Client: My target is thioredoxin from Robertkochia, possibly just one domain of it, and my binder is a nanobody.

Target sequence: MNSVEGILFSGKNCGICTALKPKLSEVMNTYPGIDYRVVIAEEDPALAASHTVFNVPVLLILAEGREFRRYHGAFSLNEVKNDIDRLLSLMGD

Starting nanobody: QVQLQESGGGLVQAGGSLRLSCAASGITFSDNIVAWYRQTPGKQRERIAIIRLSGKIEYVDSVKGRFTISRDDAKNTMYLQMNSLIPEDTAVYYCNLFRIYVGDAEAFWGRGTQVTVSS

Predicted complex (target, then binder):
């Protein structure tokens, strides 16, 4: 069941984003049931605004379209993994 | 305090019907994901019917066409209509509510109701 999404909001001139993207991609690849994508905030400012994203990087984890978790700046990938594992366990999927 | 209470279980002959109910207090079924699970001894609980946040209803193949999930938001009650019952439907049936909100997600479970289908 692909009811969980990950959206990484990134930017064109973002050093933290550049370092984060490959590491986060490796983490997300371990979850085949999660739809994961990267959005360049400058290229889709309406989408960023609709999620109240004003700075990058921001990772959103959504479940059935509802925001479950939001991570800013330089955040822990272990925390992201733990939160996703808990979410998937509770959903029974 | 959240409580889910199942009712309507019991003994029924094969080919018969039962209607399970689940009443909620301390939480509403509206705006939440709701489901019926069942469990036989020694096996994991199986989700057999679900109403998604979108309103989409899904069933596992083994009950599709025989079971119908519904809810009455005004009564804050969820139902499972079970028709054409077979002995393999014998299990404890659980009401489940899954709530997603910013910063957390929670699963709530009823205590279960036994359904026994005699051959």
């Amino acid at each position: 069941m692909n009811s969980v999404e990950g959206i990484l909001f990134s930017g064109k001139n973002c050093g933290i984003c550049t370092a984060l993207k490959p590491k986060l991609s490796e983490v997300m690849n371990t979850y085949p049931g999660i739809d994961y994508r990267v959005v360049i905030a400058e290229e889709d400012p309406a989408l960023a605004a609709s999620h109240t994203v004003f700075n990058v990087p921001v990772l959103l984890i959504l479940a059935e379209g509802r925001e479950f978790r939001r991570y800013h700046g330089a955040f822990s990938l272990n925390e992201v993994k733990n939160d996703i594992d808990r979410l998937l366990s509770l959903m029974g999927d | 305090q959240v409580q889910l209470q199942e009712s309507g279980g019991g003994l029924v002959q094969a080919g018969g019907s039962l209607r399970l109910s689940c009443a909620a207090s301390g939480i509403t079924f509206s705006d939440n994901i709701v489901a019926w699970y069942r469990q036989t001894p020694g096996k994991q609980r199986e989700r057999i019917a679900i109403i998604r946040l979108s309103g989409k209803i899904e069933y596992v193949d083994s009950v599709k066409g025989r079971f119908t999930i519904s809810r009455d938001d005004a009564k804050n009650t969820m139902y499972l209509q079970m028709n054409s019952l077979i002995p393999e439907d014998t299990a404890v049936y659980y009401c489940n509510l899954f709530r997603i909100y910013v910063g957390d997600a929670e699963a709530f479970w009823g205590r279960g109701t036994q359904v026994t289908v005699s051959s």

How does it sit?

Consultant: Every structure and outcome here is computed, not measured, and numbering runs sequentially along each chain. The nanobody's CDR3 lies along a target strand, with Ile100 against the target's Ala63 and Arg66, and Gly103 bonded backbone to backbone with its Phe68. In that same CDR, Phe98 and Asp104 reach a target helix, the first meeting Leu90 and Met91, the second Arg86. The binder's Ile33, Arg52 and Leu53 surround Glu64 in a target loop, while its Arg47 and Arg52 form salt bridges with the target's Asp93.

Client: Can Phe98 to Tyr, in CDR3, be regarded as beneficial?

Consultant: No, it is predicted to be detrimental. Phenylalanine rests on the target's Leu90 and Met91, and the added hydroxyl may suit that greasy patch poorly. The variant has no reliable pose, so the starting design remains the baseline, our best so far.

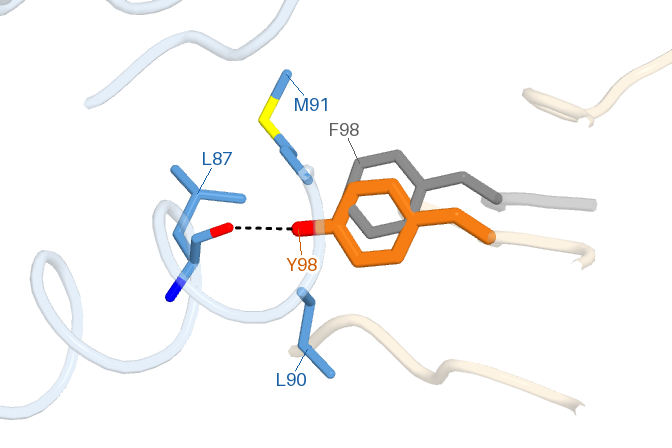
Phe98 to Tyr beside the target's Leu87, Leu90 and Met91, with the old side chain gray, the new one orange and target residues blue. Here and below, any dashes link polar atoms that lie close in one sampled model; a bond that most other predictions lack is treated as absent in the text.

Client: Is binding impaired by Asn32 to Pro in CDR1, with Ile100 to Gly and Gly103 to Ala in CDR3?

Consultant: Yes, severely, by prediction. Asn32 only grazes the target's Arg66, but glycine strips away Ile100's packing, and alanine may crowd the backbone pairing at 103. With no trustworthy pose and simultaneous mutations, the blame can't be divided.

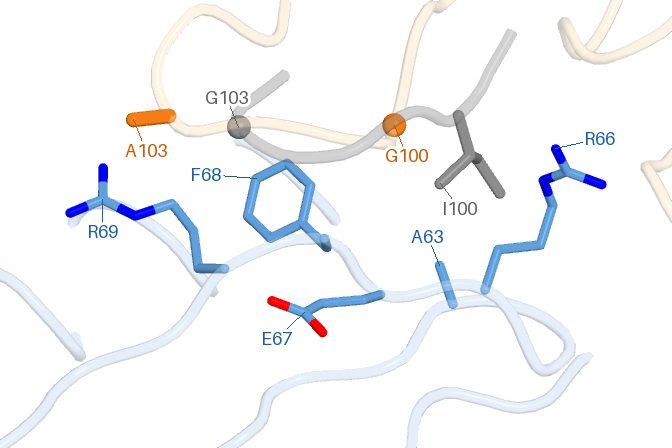
Ile100 to Gly and Gly103 to Ala near the target's Ala63, Arg66 and Phe68.

Client: Would Asn32 to Asp, Gly103 to Val and Asp104 to Tyr be a gain or a loss?

Consultant: A large predicted loss, with no dependable pose. Tyrosine lacks the charge for a salt bridge with the target's Arg86, and valine adds branching where glycine approaches its Phe68. Either could matter, as could the new charge at 32.

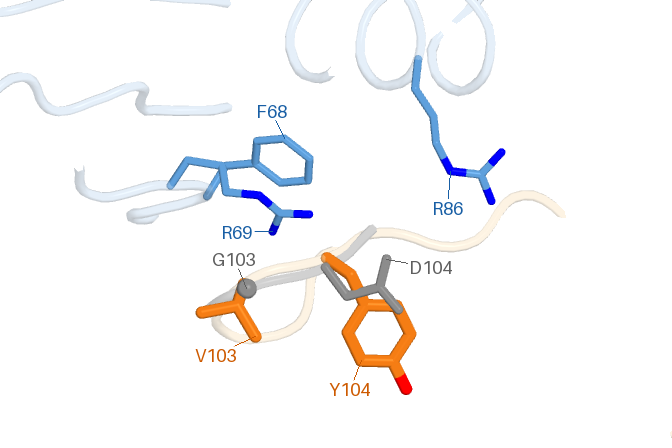
Gly103 to Val and Asp104 to Tyr near the target's Phe68, Arg69 and Arg86.

Client: Glu58 to Met, in CDR2: good idea or bad idea?

Consultant: Bad idea; predicted binding drops and the pose becomes uncertain. Glu58 only brushes the target's Met1, so the contacts don't explain it.

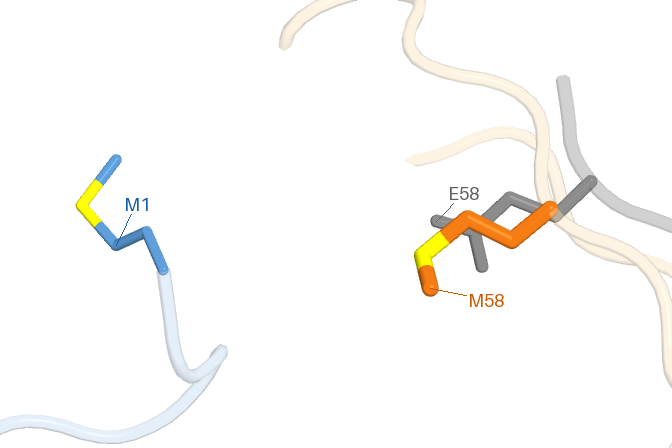
Glu58 to Met beside the target's Met1.

Client: Relative to the baseline, is a CDR3 with Ile100 to Val, Val102 to Leu and Gly103 to Leu tighter or looser?

Consultant: Looser, as modelled, and it can't be placed with confidence. Valine offers less surface to the target's Ala63 and Arg66, and leucine at 103 may obstruct the pairing with its Phe68. Val102 has only glancing contacts to lose, though no mutation is isolated here.

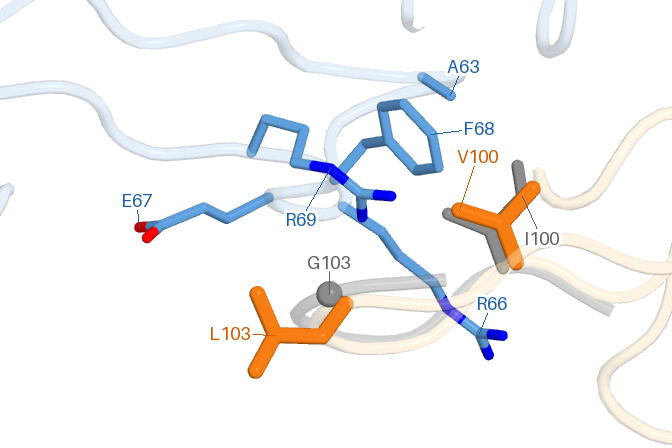
Ile100 to Val and Gly103 to Leu near the target's Ala63, Arg66 and Phe68.

Client: Does Ile100 to Glu alone benefit binding?

Consultant: No, it is predicted to be highly detrimental, and no clear pose emerges. An acid might seem a natural partner for the target's Arg66, but isoleucine packs against that residue and Ala63. I infer that this spot needs nonpolar bulk more than a countercharge.

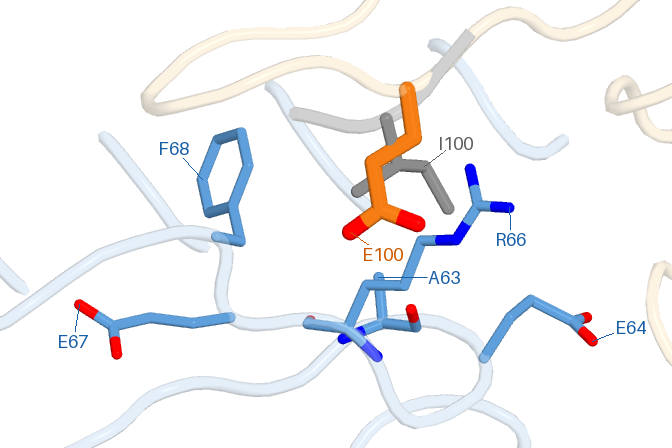
Ile100 to Glu among the target's Ala63, Glu64 and Arg66.

Client: Do Ile33 to Asn in CDR1, Leu53 to Ile in CDR2 and Val102 to Thr in CDR3 impair binding?

Consultant: Not at all; predicted binding is enhanced, and this becomes the baseline. Asn33 still packs against the target's Glu64 and adds a hydrogen bond to it, as an amide can with a carboxylate. Ile53 keeps its packing on the target's Glu64 and Arg66 but loses a backbone hydrogen bond to Glu64, while Thr102 stays peripheral. The new bond is a plausible cause, but the mutations share the credit.

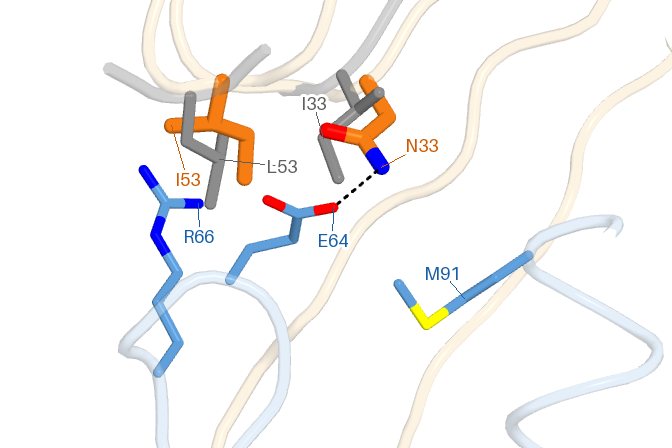
Leu53 to Ile and Ile33 to Asn near the target's Glu64, Arg66 and Met91.

Client: Would Phe29 to Leu, in CDR1, be a gain or a loss?

Consultant: A heavy computed loss, leaving the pose unresolved. Phe29 has no lasting contact with the target, so the interface offers no explanation. Its ring may support the shape of CDR1.

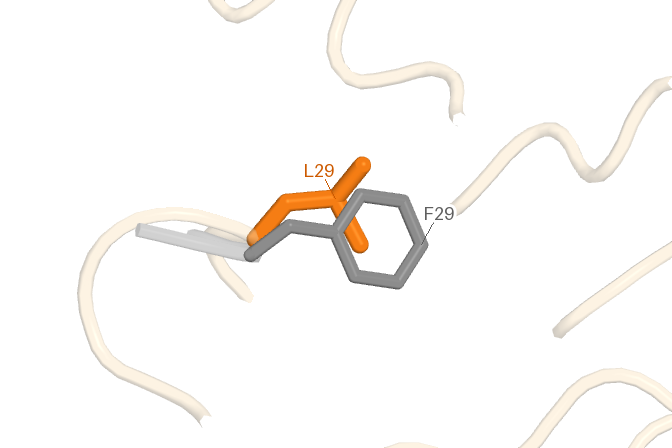
Phe29 to Leu, with no target residue close enough to draw.

Client: And Glu106 to Ile, in CDR3: good idea or bad?

Consultant: Bad idea; predicted binding falls sharply, with no credible pose. Glu106 doesn't consistently touch the target either, so the cause is unclear.

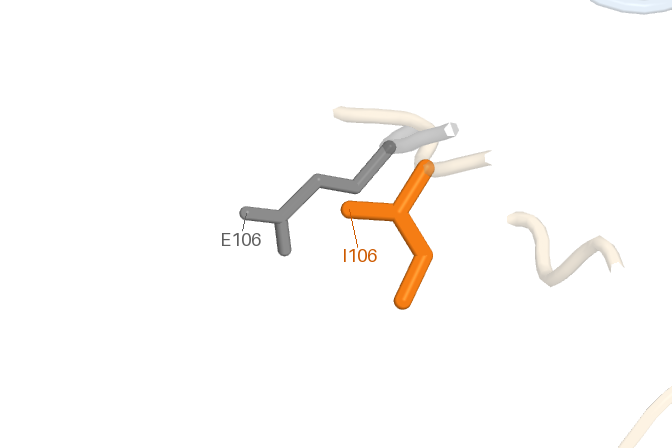
Glu106 to Ile, with no target residue near enough to show.

Client: Is the variant with Asp31 to Glu in CDR1, Ile53 to Glu and Asp104 to Lys tighter or looser than the baseline?

Consultant: Much looser, by prediction, and its placement is unreliable. Asp31 bonds to the target's Arg66 through its backbone, which glutamate could also do. The other mutations would put an acid by the target's Glu64 and a base by its Arg86, so repulsion is a reasonable suspicion.

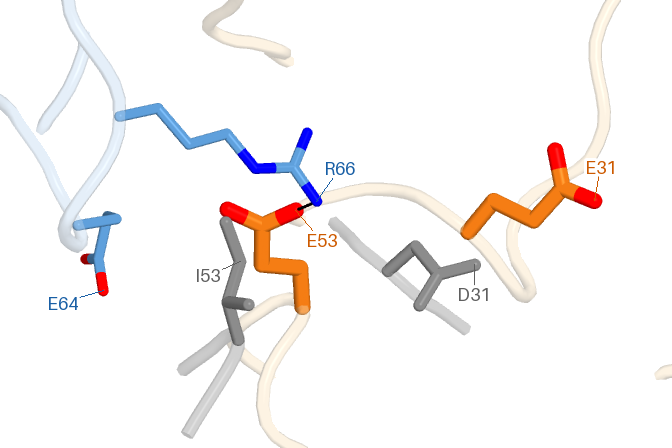
Ile53 to Glu and Asp31 to Glu near the target's Glu64 and Arg66.

Client: Can Asp31 to Glu, Glu58 to Met and Asp104 to Trp be considered beneficial?

Consultant: No, they are expected to be very detrimental, and no convincing pose appears. Tryptophan gives up the salt bridge with the target's Arg86, but Met58 has already fared poorly alone, so the cause may be shared.

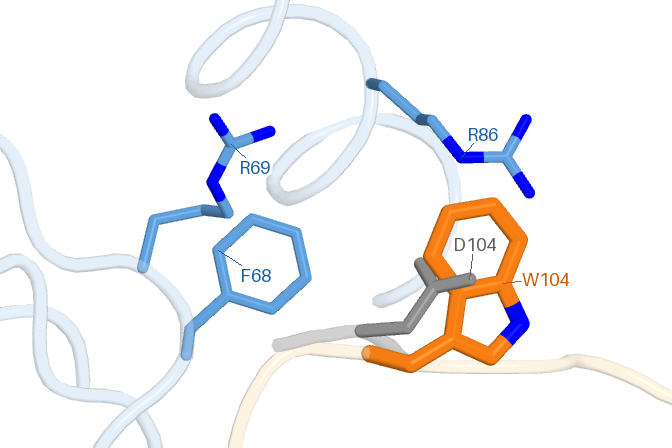
Asp104 to Trp near the target's Phe68, Arg69 and Arg86.

Client: Is binding impaired by Phe98 to Val?

Consultant: Not at all; it's greatly enhanced in the prediction, and Val98 joins the baseline. Valine lets go of the target's Leu90 but keeps its Met91, which the binder's Ile100 now packs against too. The smaller nonpolar side chain probably lets CDR3 settle more closely around that methionine.

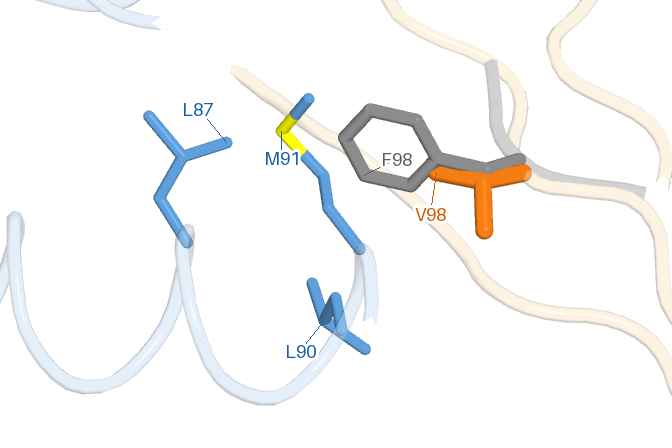
Phe98 to Val beside the target's Leu87, Leu90 and Met91.

Client: Would Asn33 to Arg, Arg52 to Tyr and Ile53 to Trp be a gain or a loss?

Consultant: A steep predicted loss, without a secure pose. All three binder positions contact the target's Glu64. Removing Arg52 forfeits salt bridges with the target's Glu64 and Asp93, and the larger side chains at 33 and 53 may crowd the site.

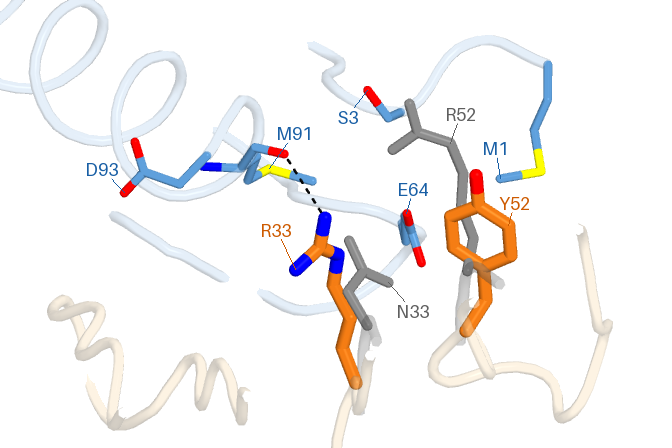
Arg52 to Tyr and Asn33 to Arg near the target's Glu64, Met91 and Asp93.

Client: Val98 to Lys: good idea or bad idea?

Consultant: Bad idea; modelled binding plunges and the pose is in doubt. Lysine would bring a charge to where valine meets the target's Met91. Taken with the tyrosine and valine results, that suggests position 98 prefers something compact and nonpolar.

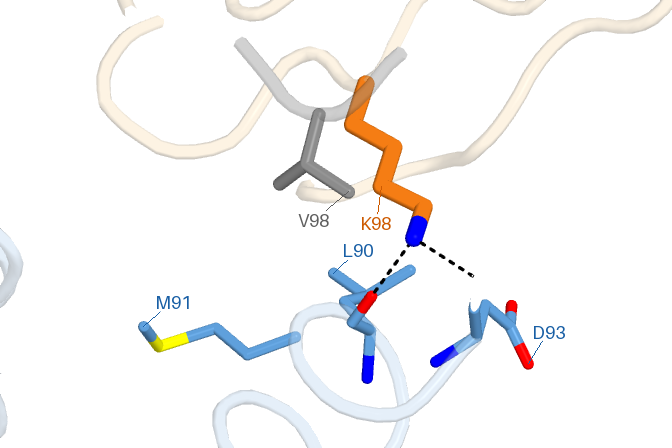
Val98 to Lys near the target's Leu90, Met91 and Asp93.

Client: With Asp31 to Val, plus Tyr101 to Asn and Thr102 to His in CDR3, is the binder tighter or looser?

Consultant: Looser than the baseline, as computed. Val31 keeps the backbone hydrogen bond to the target's Arg66, and positions 101 and 102 still only skim its Glu67. However, the binder's unchanged Asp104 loses its salt bridge with the target's Arg86, an indirect effect that may explain the decline.

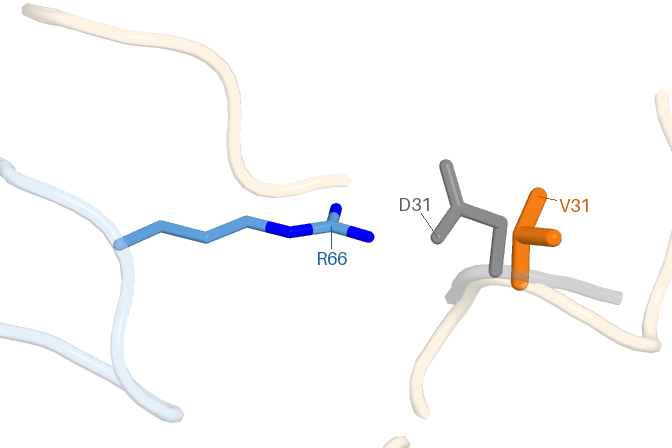
Asp31 to Val beside the target's Arg66.

Client: Are Ile50 to Met and Arg52 to Ile in CDR2, with Ile100 to Lys, beneficial?

Consultant: No, they are predicted to be strongly detrimental, with no firm pose. Ile50 scarcely reaches the target's Met91, but the other mutations remove Arg52's salt bridges and put a charge into Ile100's packing site. Either might be enough.

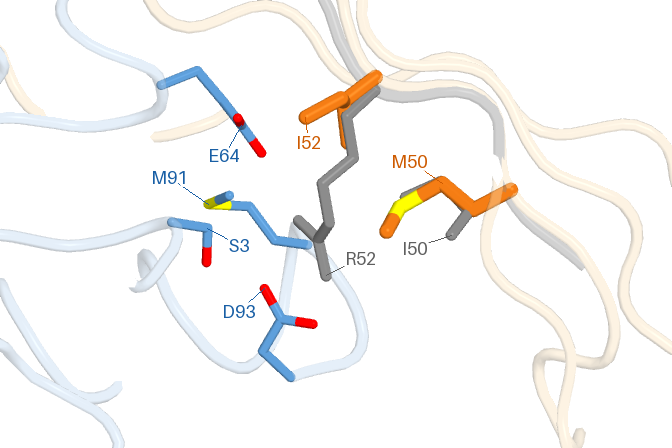
Arg52 to Ile and Ile50 to Met, laid onto the earlier design's pose, near the target's Glu64, Met91 and Asp93.

Client: Does Arg52 to Tyr by itself impair binding?

Consultant: Yes, predicted binding is badly impaired. Tyrosine packs against the target's Ser3 and Glu64 and hydrogen-bonds to its Asp93, but both salt bridges vanish. The binder's Ile53 gains a backbone hydrogen bond to the target's Glu64, while Asn33 loses its hydrogen bond and Ile100 its packing there. Neutral contacts apparently can't replace a positive charge between these acids.

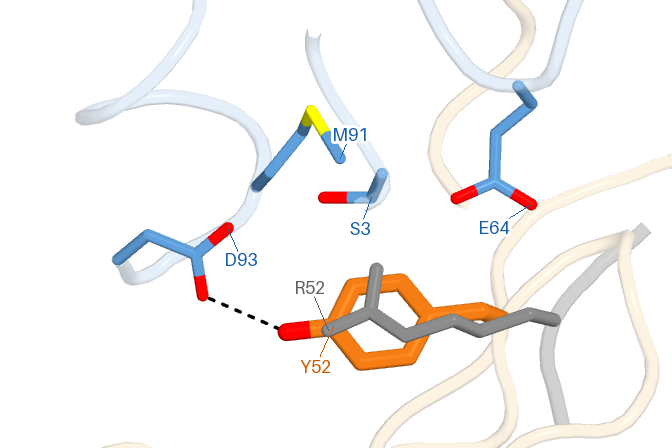
Arg52 to Tyr among the target's Ser3, Glu64, Met91 and Asp93.

Client: Would Asp104 to Leu be a gain or a loss?

Consultant: A predicted loss. The salt bridge with the target's Arg86 gives way to a faint touch on its Phe68. The binder's Thr102 gains a hydrogen bond to the target's Glu67 backbone, but Val98 slips off the target's Met91. The acid therefore seems to help hold CDR3 in place.

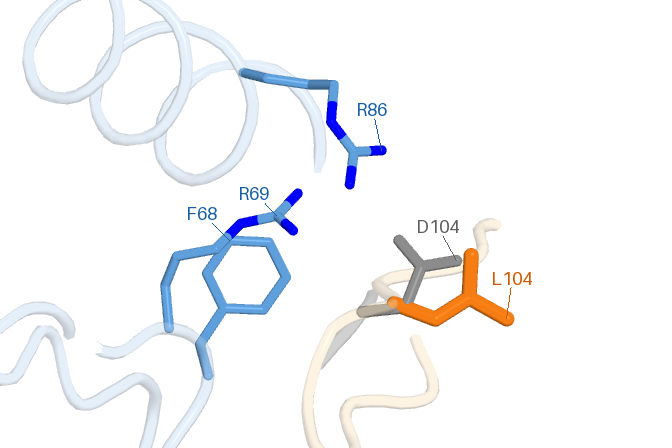
Asp104 to Leu near the target's Phe68, Arg69 and Arg86.

Client: Which design comes out best overall?

Consultant: The one carrying Ile33 to Asn, Leu53 to Ile, Val102 to Thr and Phe98 to Val. It is predicted to bind far better than the start, with a confidently modelled interface.

Final nanobody: QVQLQESGGGLVQAGGSLRLSCAASGITFSDNNVAWYRQTPGKQRERIAIIRISGKIEYVDSVKGRFTISRDDAKNTMYLQMNSLIPEDTAVYYCNLVRIYTGDAEAFWGRGTQVTVSS

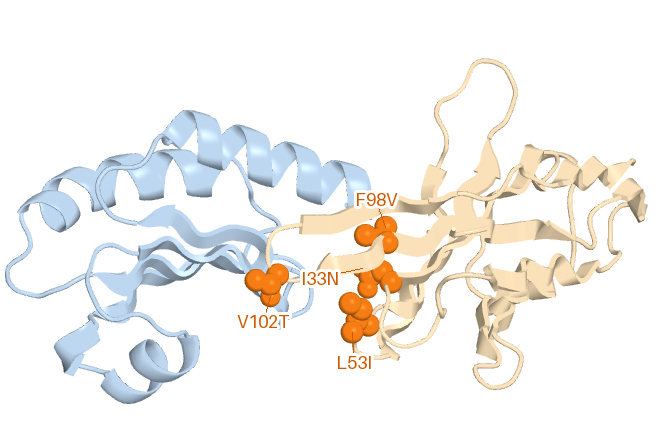
The whole final complex, with the target pale blue, the binder pale orange and side chains that differ from the start as orange spheres.

Client: So what does this target want from a binder?

Consultant: The predictions favor compact nonpolar packing flanked by matched charges. On the binder, that means Val98 and Ile100 against the target's Met91, with Ile100 also covering its Ala63 and Arg66. It also means a positive Arg52 between the target's Glu64 and Asp93, and an acidic Asp104 facing its Arg86.

Asn33 and Ile53 suit the target's Glu64, and Gly103 allows backbone pairing with its Phe68, though these positions are only tested in combinations. The binder's framework Arg47 holds the target's Asp93 but is never varied.

The predictions disfavor aromatic rings at 98, charges at 98 or 100, and neutral replacements at 52 or 104. They also advise caution with the binder's Phe29, Glu58 and Glu106, where mutations cost predicted binding despite little or no target contact.